Mutating a helical minibinder against the intimin Big-1 domain

Target, the Big-1 domain of intimin from Escherichia coli O157:H7: VTDFTADKTSAKADNADTITYTATVKKNGVAQANVPVSFNIVSGTATLGANSAKTDANGKATVTLKSSTPGQVVVSAKTAEMTSALNASAVIFF

Starting binder, 93 residues: PDEKLVKAFEQILKQAKEFDEKNQARAKKAKNDPEEAEEVLELYELQISGLEKVLNEVKNGESKFSNEDIEEFLKYLIKVYKQQLEKIKKILQ

The two are predicted to dock like this:
């Protein structure tokens, strides 16, 4: 995973307002399609819409996040070839 | 008075305290483990940088959470995590 970013920095802790993360998988600058990406919550309390997604033709896989608990959440993305997951910037639920 | 907002702030501060307790224990075990030490430091830095981004949006009126109480809370929370990070750095020296 060469990039892992959220579309918002904050959301309501109402278990409905979602944040969407995009993981980008490239090898030697070339987007890798159909690659499984695993998502995990590293810190905080929240719900991921899925535990994994496969990359599309542009090398992108997405996942949603929501929470009913106010607090910060750190999400990570990992492919099978990686030794350590890549963390996204923390987001906060109010 | 906004009782829901006060309760949310209290929960977030409780989370910050629990986060620090867990990661202080990790830092003490990581004194001779550079990879684990970097993981612990990264988590604190991610909390701080995430809050700084939200604070900038709130200050500029670019967030649906733009509110004087939320702005002041974010400034305080950033200070809390920065103080925690400095303690972690001392543990890992």
């Amino acid at each position: 995973v060469t990039d892992f970013t959220a579309d918002k920095t904050s959301a309501k802790a109402d278990n409905a307002d979602t944040i969407t993360y995009t993981a980008t998988v490239k090898k030697n600058g070339v987007a890798q399609a159909n690659v499984p990406v695993s998502f995990n919550i590293v810190s905080g309390t929240a719900t991921l819409g899925a535990n994994s997604a496969k990359t599309d033709a542009n090398g992108k896989a997405t996942v949603t996040l929501k929470s009913s608990t106010p607090g910060q959440v750190v999400v990570s993305a990992k492919t099978a070839e990686m030794t350590s997951a890549l963390n996204a910037s923390a987001v906060i639920f109010f | 008075p906004d009782e829901k907002l006060v309760k949310a702030f209290e929960q977030i501060l409780k989370q910050a305290k629990e986060f620090d307790e867990k990661n202080q224990a990790r830092a003490k075990k990581a004194k001779n483990d550079p990879e684990e030490a970097e993981e612990v430091l990264e988590l604190y830095e991610l909390q701080i940088s995430g809050l700084e981004k939200v604070l900038n949006e709130v200050k500029n009126g670019e967030s649906k959470f733009s509110n004087e109480d939320i702005e002041e809370f974010l400034k305080y929370l950033i200070k809390v995590y920065k103080q925690q990070l400095e303690k972690i750095k001392k543990i890992l020296q």

The site covered several target strands and their adjoining loops. Binder helix 1 lay against the target's nonpolar Pro70, Ile92 and Phe94, and helix 2 ran past target Asn87, Ser89, Gln72 and Thr9. The following binder loop and helix 3 also reached target Phe94. Every structure and binding effect described here was predicted computationally, and none was measured.

1. With E39K in helix 2, predicted affinity was essentially unchanged. Glu39 had no stable target contact, and lysine only grazed target Ser84, so the charge reversal probably had little to act on. The starting design remained the current lead.

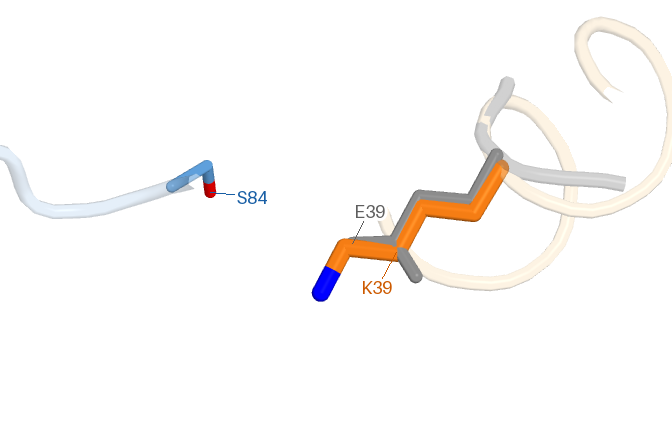
E39K beside target Ser84, with the old side chain gray, the new one orange and target residues blue. Throughout, dashed lines are the polar contacts of just the one model drawn; the text follows the consensus of the predictions, so the two can differ.

2. G50L in helix 2 made the modelled interface deteriorate, and it was dropped. Glycine had just brushed target Ala90, whereas leucine pressed against target Thr9, Gln72, Ala90, Val91 and Ile92. Helix 2 also gained contacts with target Ser84 and Leu86, but binder Glu42 and Leu46 lost target Asn87, and binder Ile12 lost target Ile92. The added bulk may have shifted a closely fitting helix.

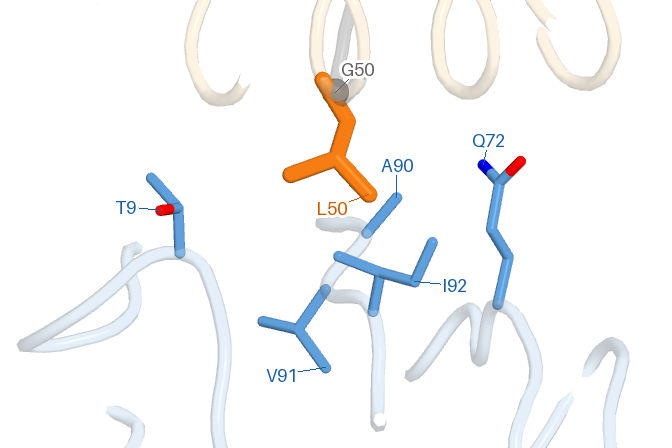
G50L among target Thr9, Gln72, Ala90, Val91 and Ile92.

3. P1M and D2S, at the N-terminus, gave higher predicted affinity, and this design became the current lead. Neither position made a lasting target contact before or after, so the contacts do not explain the gain.

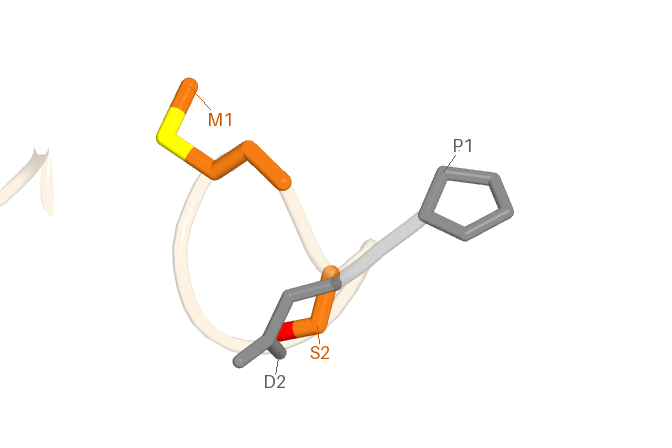
P1M and D2S, with the old binder overlaid on the new pose and no target residue near enough to draw.

4. After V54A in helix 2, the modelled interface improved slightly. Valine had rested on target Thr9 and Ile92, which alanine hardly reached. However, binder Phe9 gained target Phe94, while binder Leu46 gained target Ser89 and a backbone-to-backbone hydrogen bond with target Ala90. The smaller side chain may have let the helix settle closer, and it was carried forward.

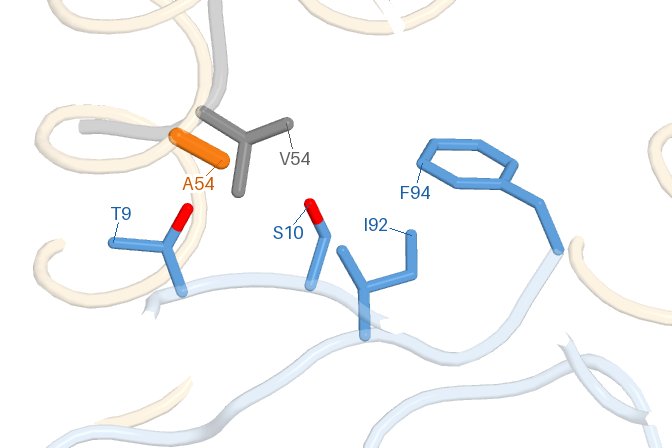
V54A with target Thr9, Ser10, Ile92 and Phe94.

5. A8E in helix 1 left predicted affinity about level and was not kept. Both side chains lay against target Pro70, suggesting room for a longer, charged residue. New contacts from binder Ile12 and Gln15 to target Gly71 and Pro70, respectively, brought no evident benefit.

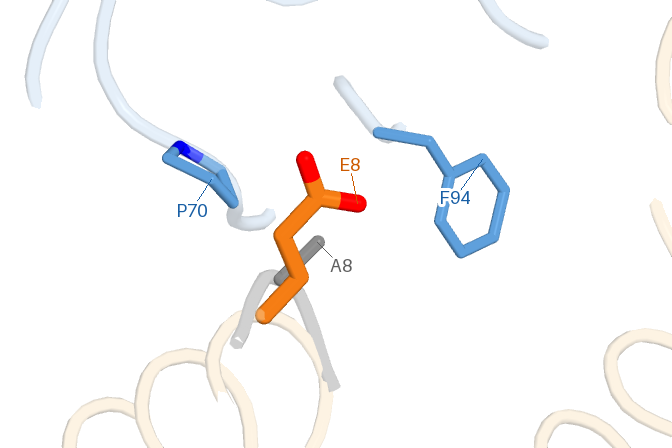
A8E near target Pro70 and Phe94.

6. Q15T in helix 1 lowered predicted affinity slightly, so the current lead stood. Both residues touched target Gly71, but the hydrogen bond moved from the backbone of target Gln72 to that of Pro70. Despite some gains elsewhere, binder Phe73 lost target Phe94. Glutamine's longer reach may suit this position better.

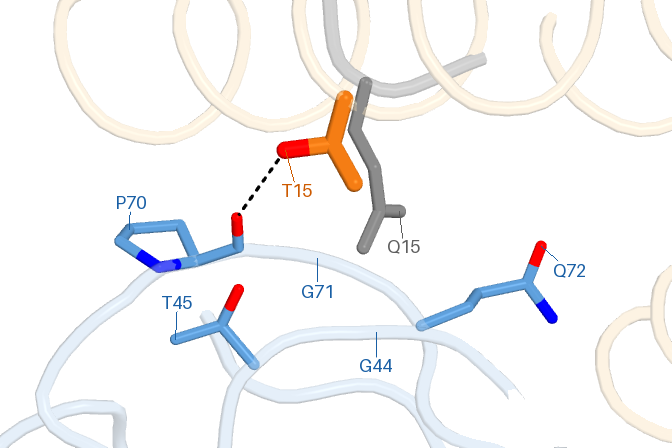
Q15T with target Gly44, Thr45, Pro70, Gly71 and Gln72.

7. Q47Y in helix 2 and Y81S in helix 3 made no appreciable difference to predicted affinity, and neither was retained. Tyr47 kept the backbone hydrogen bond to target Gln72, traded the side-chain bond for one to target Ser43, and spread onto target Val74 and Ala90. Ser81 lost the tyrosine's hydrogen bond to target Gln72. Gains and losses may have cancelled.

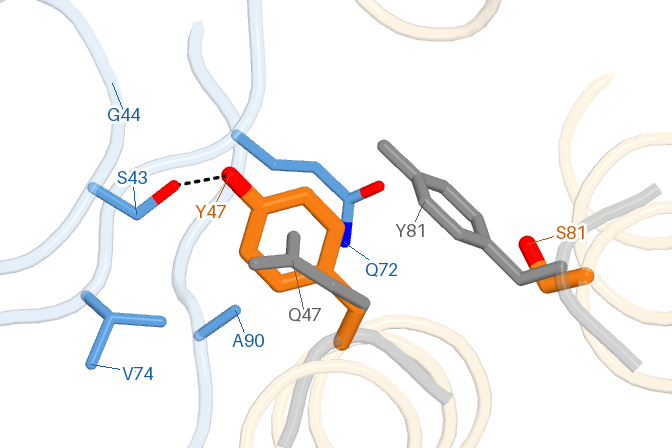
Q47Y and Y81S with target Ser43, Gly44, Gln72, Val74 and Ala90.

8. With I12F in helix 1 and S63H in the loop after helix 2, the modelled interface deteriorated sharply, and the pair was discarded. Phe12 kept isoleucine's target partners, Pro70, Ile92 and Phe94, and added Gly71. His63 hydrogen-bonded to target Ser10, which serine had only skimmed, and leaned on target Phe94. Meanwhile, the contacts that binder Phe9 and Leu46 had gained in design 4 disappeared. Crowding around target Phe94 is plausible, though neither mutation can be blamed alone.

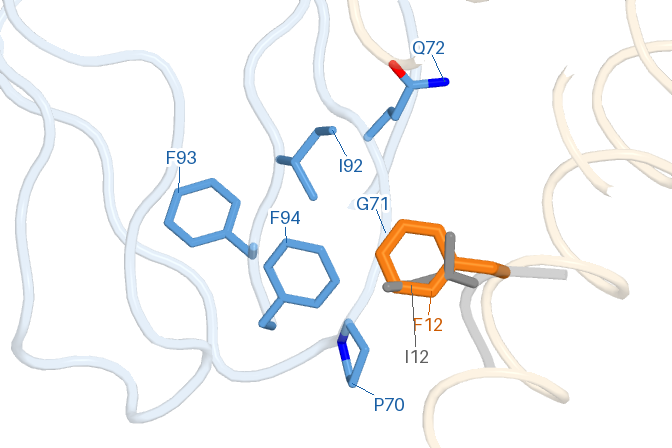
I12F among target Pro70, Gly71, Ile92 and Phe94.

9. Pairing S63H with L77S in helix 3 gave much lower predicted affinity, leaving the current lead in place. His63 again bonded to target Ser10, while Ser77 lost leucine's light contact with target Gln72 and Ile92. Binder Ile12 lost target Ile92, binder Phe65 lost target Ser10, and binder Gln47 lost its backbone bond to target Gln72. Serine may have loosened the helical bundle, but histidine, shared with design 8, was also suspect.

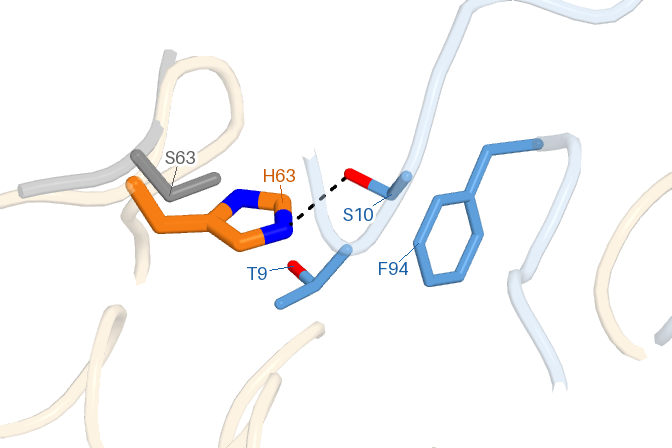
S63H with target Thr9, Ser10 and Phe94.

10. K64S, in the same binder loop, left predicted affinity much as it was and was not adopted. Lysine had touched target Lys12 and formed a salt bridge with target Asp17, but also sat near the positive target Lys8. Serine made no persistent contact, so losing an attraction and a repulsion together may have evened out.

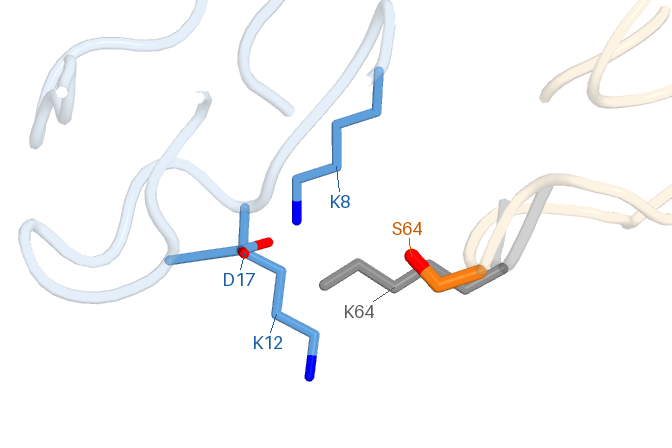
K64S near target Lys8, Lys12 and Asp17.

11. When G50L was combined with L74Q in helix 3, the modelled interface deteriorated severely, and both were rejected. Gly50 had lightly touched target Ser89 and Ala90, and Leu74 had rested on target Phe94. No reliable pose emerged, so the new contacts were unknown. G50L had already been unfavorable alone, and a polar glutamine beside the target's aromatic ring may have added to the cost.

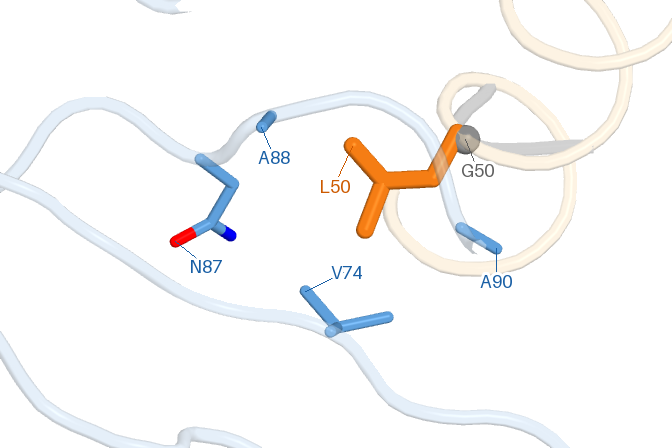
G50L with target Val74, Asn87, Ala88 and Ala90, the old binder overlaid on the new pose.

12. For I12M in helix 1, predicted affinity was lower, and isoleucine stayed. Methionine reached the same target residues, Pro70, Ile92 and Phe94, but binder Phe9 and Phe73 both lost target Phe94. Compact, branched isoleucine may support the surrounding packing better than a longer side chain, which would also fit design 8.

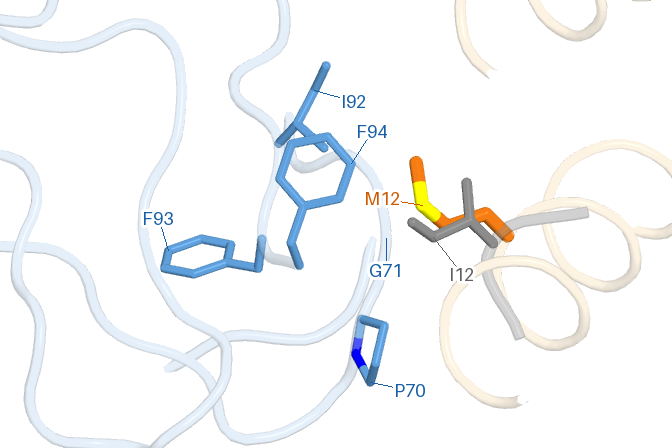
I12M with target Pro70, Gly71, Ile92, Phe93 and Phe94.

13. G50S and E57Y, both in helix 2, produced far lower predicted affinity and were set aside. Ser50 sat more firmly than glycine against target Ser89 and Ala90 and bonded to the latter's backbone. Binder Leu46 lost its own bond there and, along with binder Glu42, lost target Asn87. Tyr57 still touched target Thr9 but lacked glutamate's hydrogen bond to it. Either mutation could have been responsible.

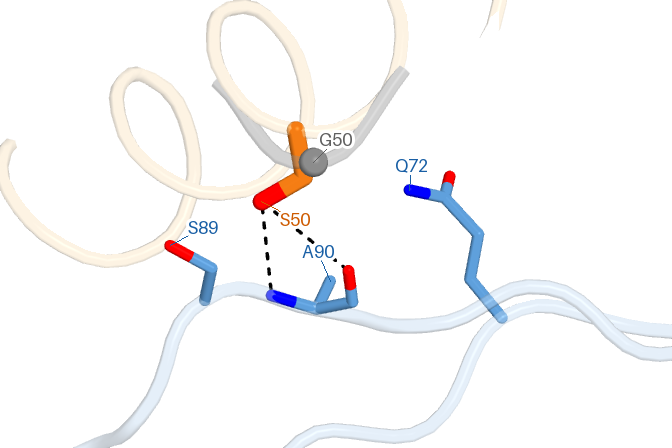
G50S beside target Gln72, Ser89 and Ala90.

14. With L51S in helix 2 and S63T in the following loop, the modelled interface deteriorated a little, and the current lead held. Ser51 replaced leucine's packing against target Gln72 with a hydrogen bond, and Thr63 bonded to target Ser10. Contacts with target Thr9 grew, but binder Gln47 and Lys53 lost hydrogen bonds to target Gln72 and Ser89, respectively. The new bonds apparently did not repay those losses.

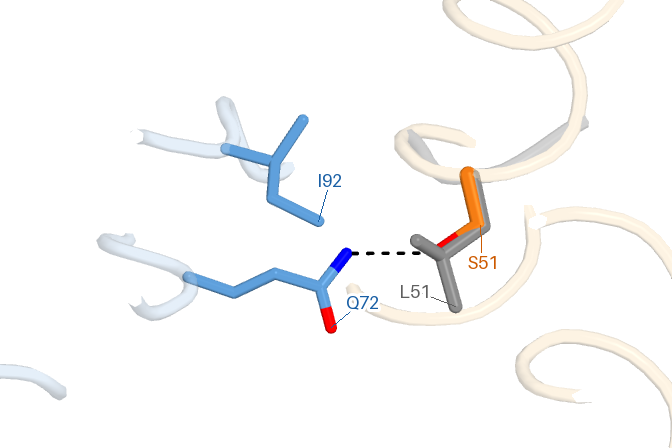
L51S near target Gln72 and Ile92.

15. A37S and L46A, both in helix 2, improved the modelled interface slightly and were kept. Position 37 had no stable target contact in either form. Ala46 gave up target Asn87 and Ser89 but retained target Val74 and the backbone bond to target Ala90. Binder Glu42 also lost target Asn87, while binder Gln15, Phe19 and Leu43 gained packing against target Gln72, Ser43 and Val42, respectively. Trimming leucine may have eased the fit, though it was not tested alone.

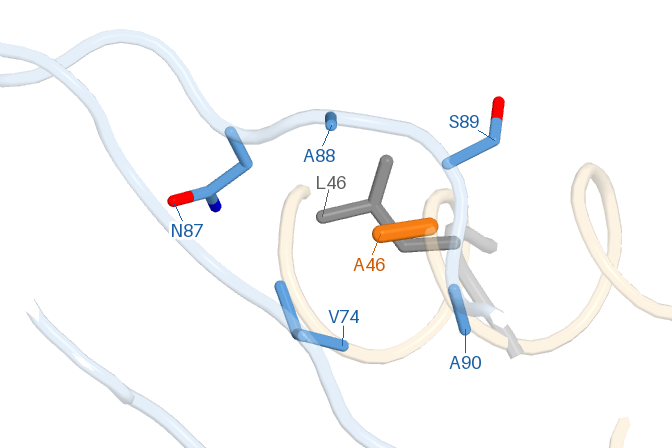
L46A with target Val74, Asn87, Ala88, Ser89 and Ala90.

Design 15 was the best overall, carrying P1M, D2S, A37S, L46A and V54A. Its interface was confidently modelled, and its predicted affinity was far higher than that of the starting binder.

Final sequence: MSEKLVKAFEQILKQAKEFDEKNQARAKKAKNDPEESEEVLELYEAQISGLEKALNEVKNGESKFSNEDIEEFLKYLIKVYKQQLEKIKKILQ

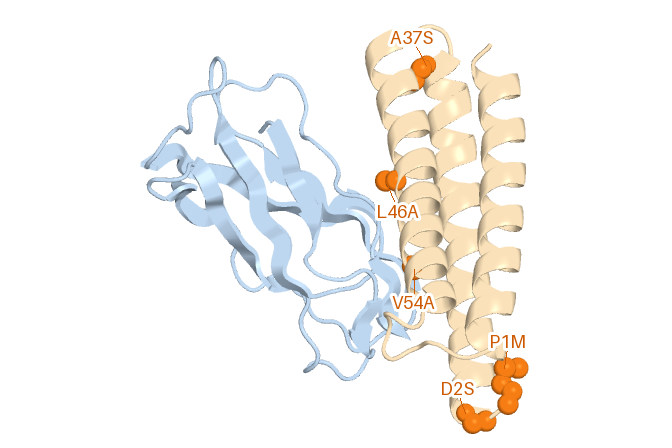
The final complex, with the target pale blue, the binder pale orange and side chains that differ from the start as orange spheres.

The predictions favor a binder that covers target Pro70, Ile92 and Phe94 with nonpolar side chains. Isoleucine was preferred at binder position 12, with binder Phe9, Phe65, Ile70 and Phe73 gathered around target Phe94. Beside that patch, the best model used polar residues for hydrogen bonds: binder Gln15, Gln47 and Tyr81 to target Gln72, binder Ser49 and Lys53 to target Ser89, and binder Glu57 to target Thr9. The salt bridge from binder Lys64 appeared dispensable.

Along binder helix 2, the predictions favor small residues: Gly50, Ala54 and probably Ala46. They argue against leucine at position 50, methionine at 12 and, mildly, threonine at 15. Phe12, Ser50, Tyr57, His63 and polar replacements for binder Leu51, Leu74 or Leu77 also deserve caution, although each was seen only alongside another mutation.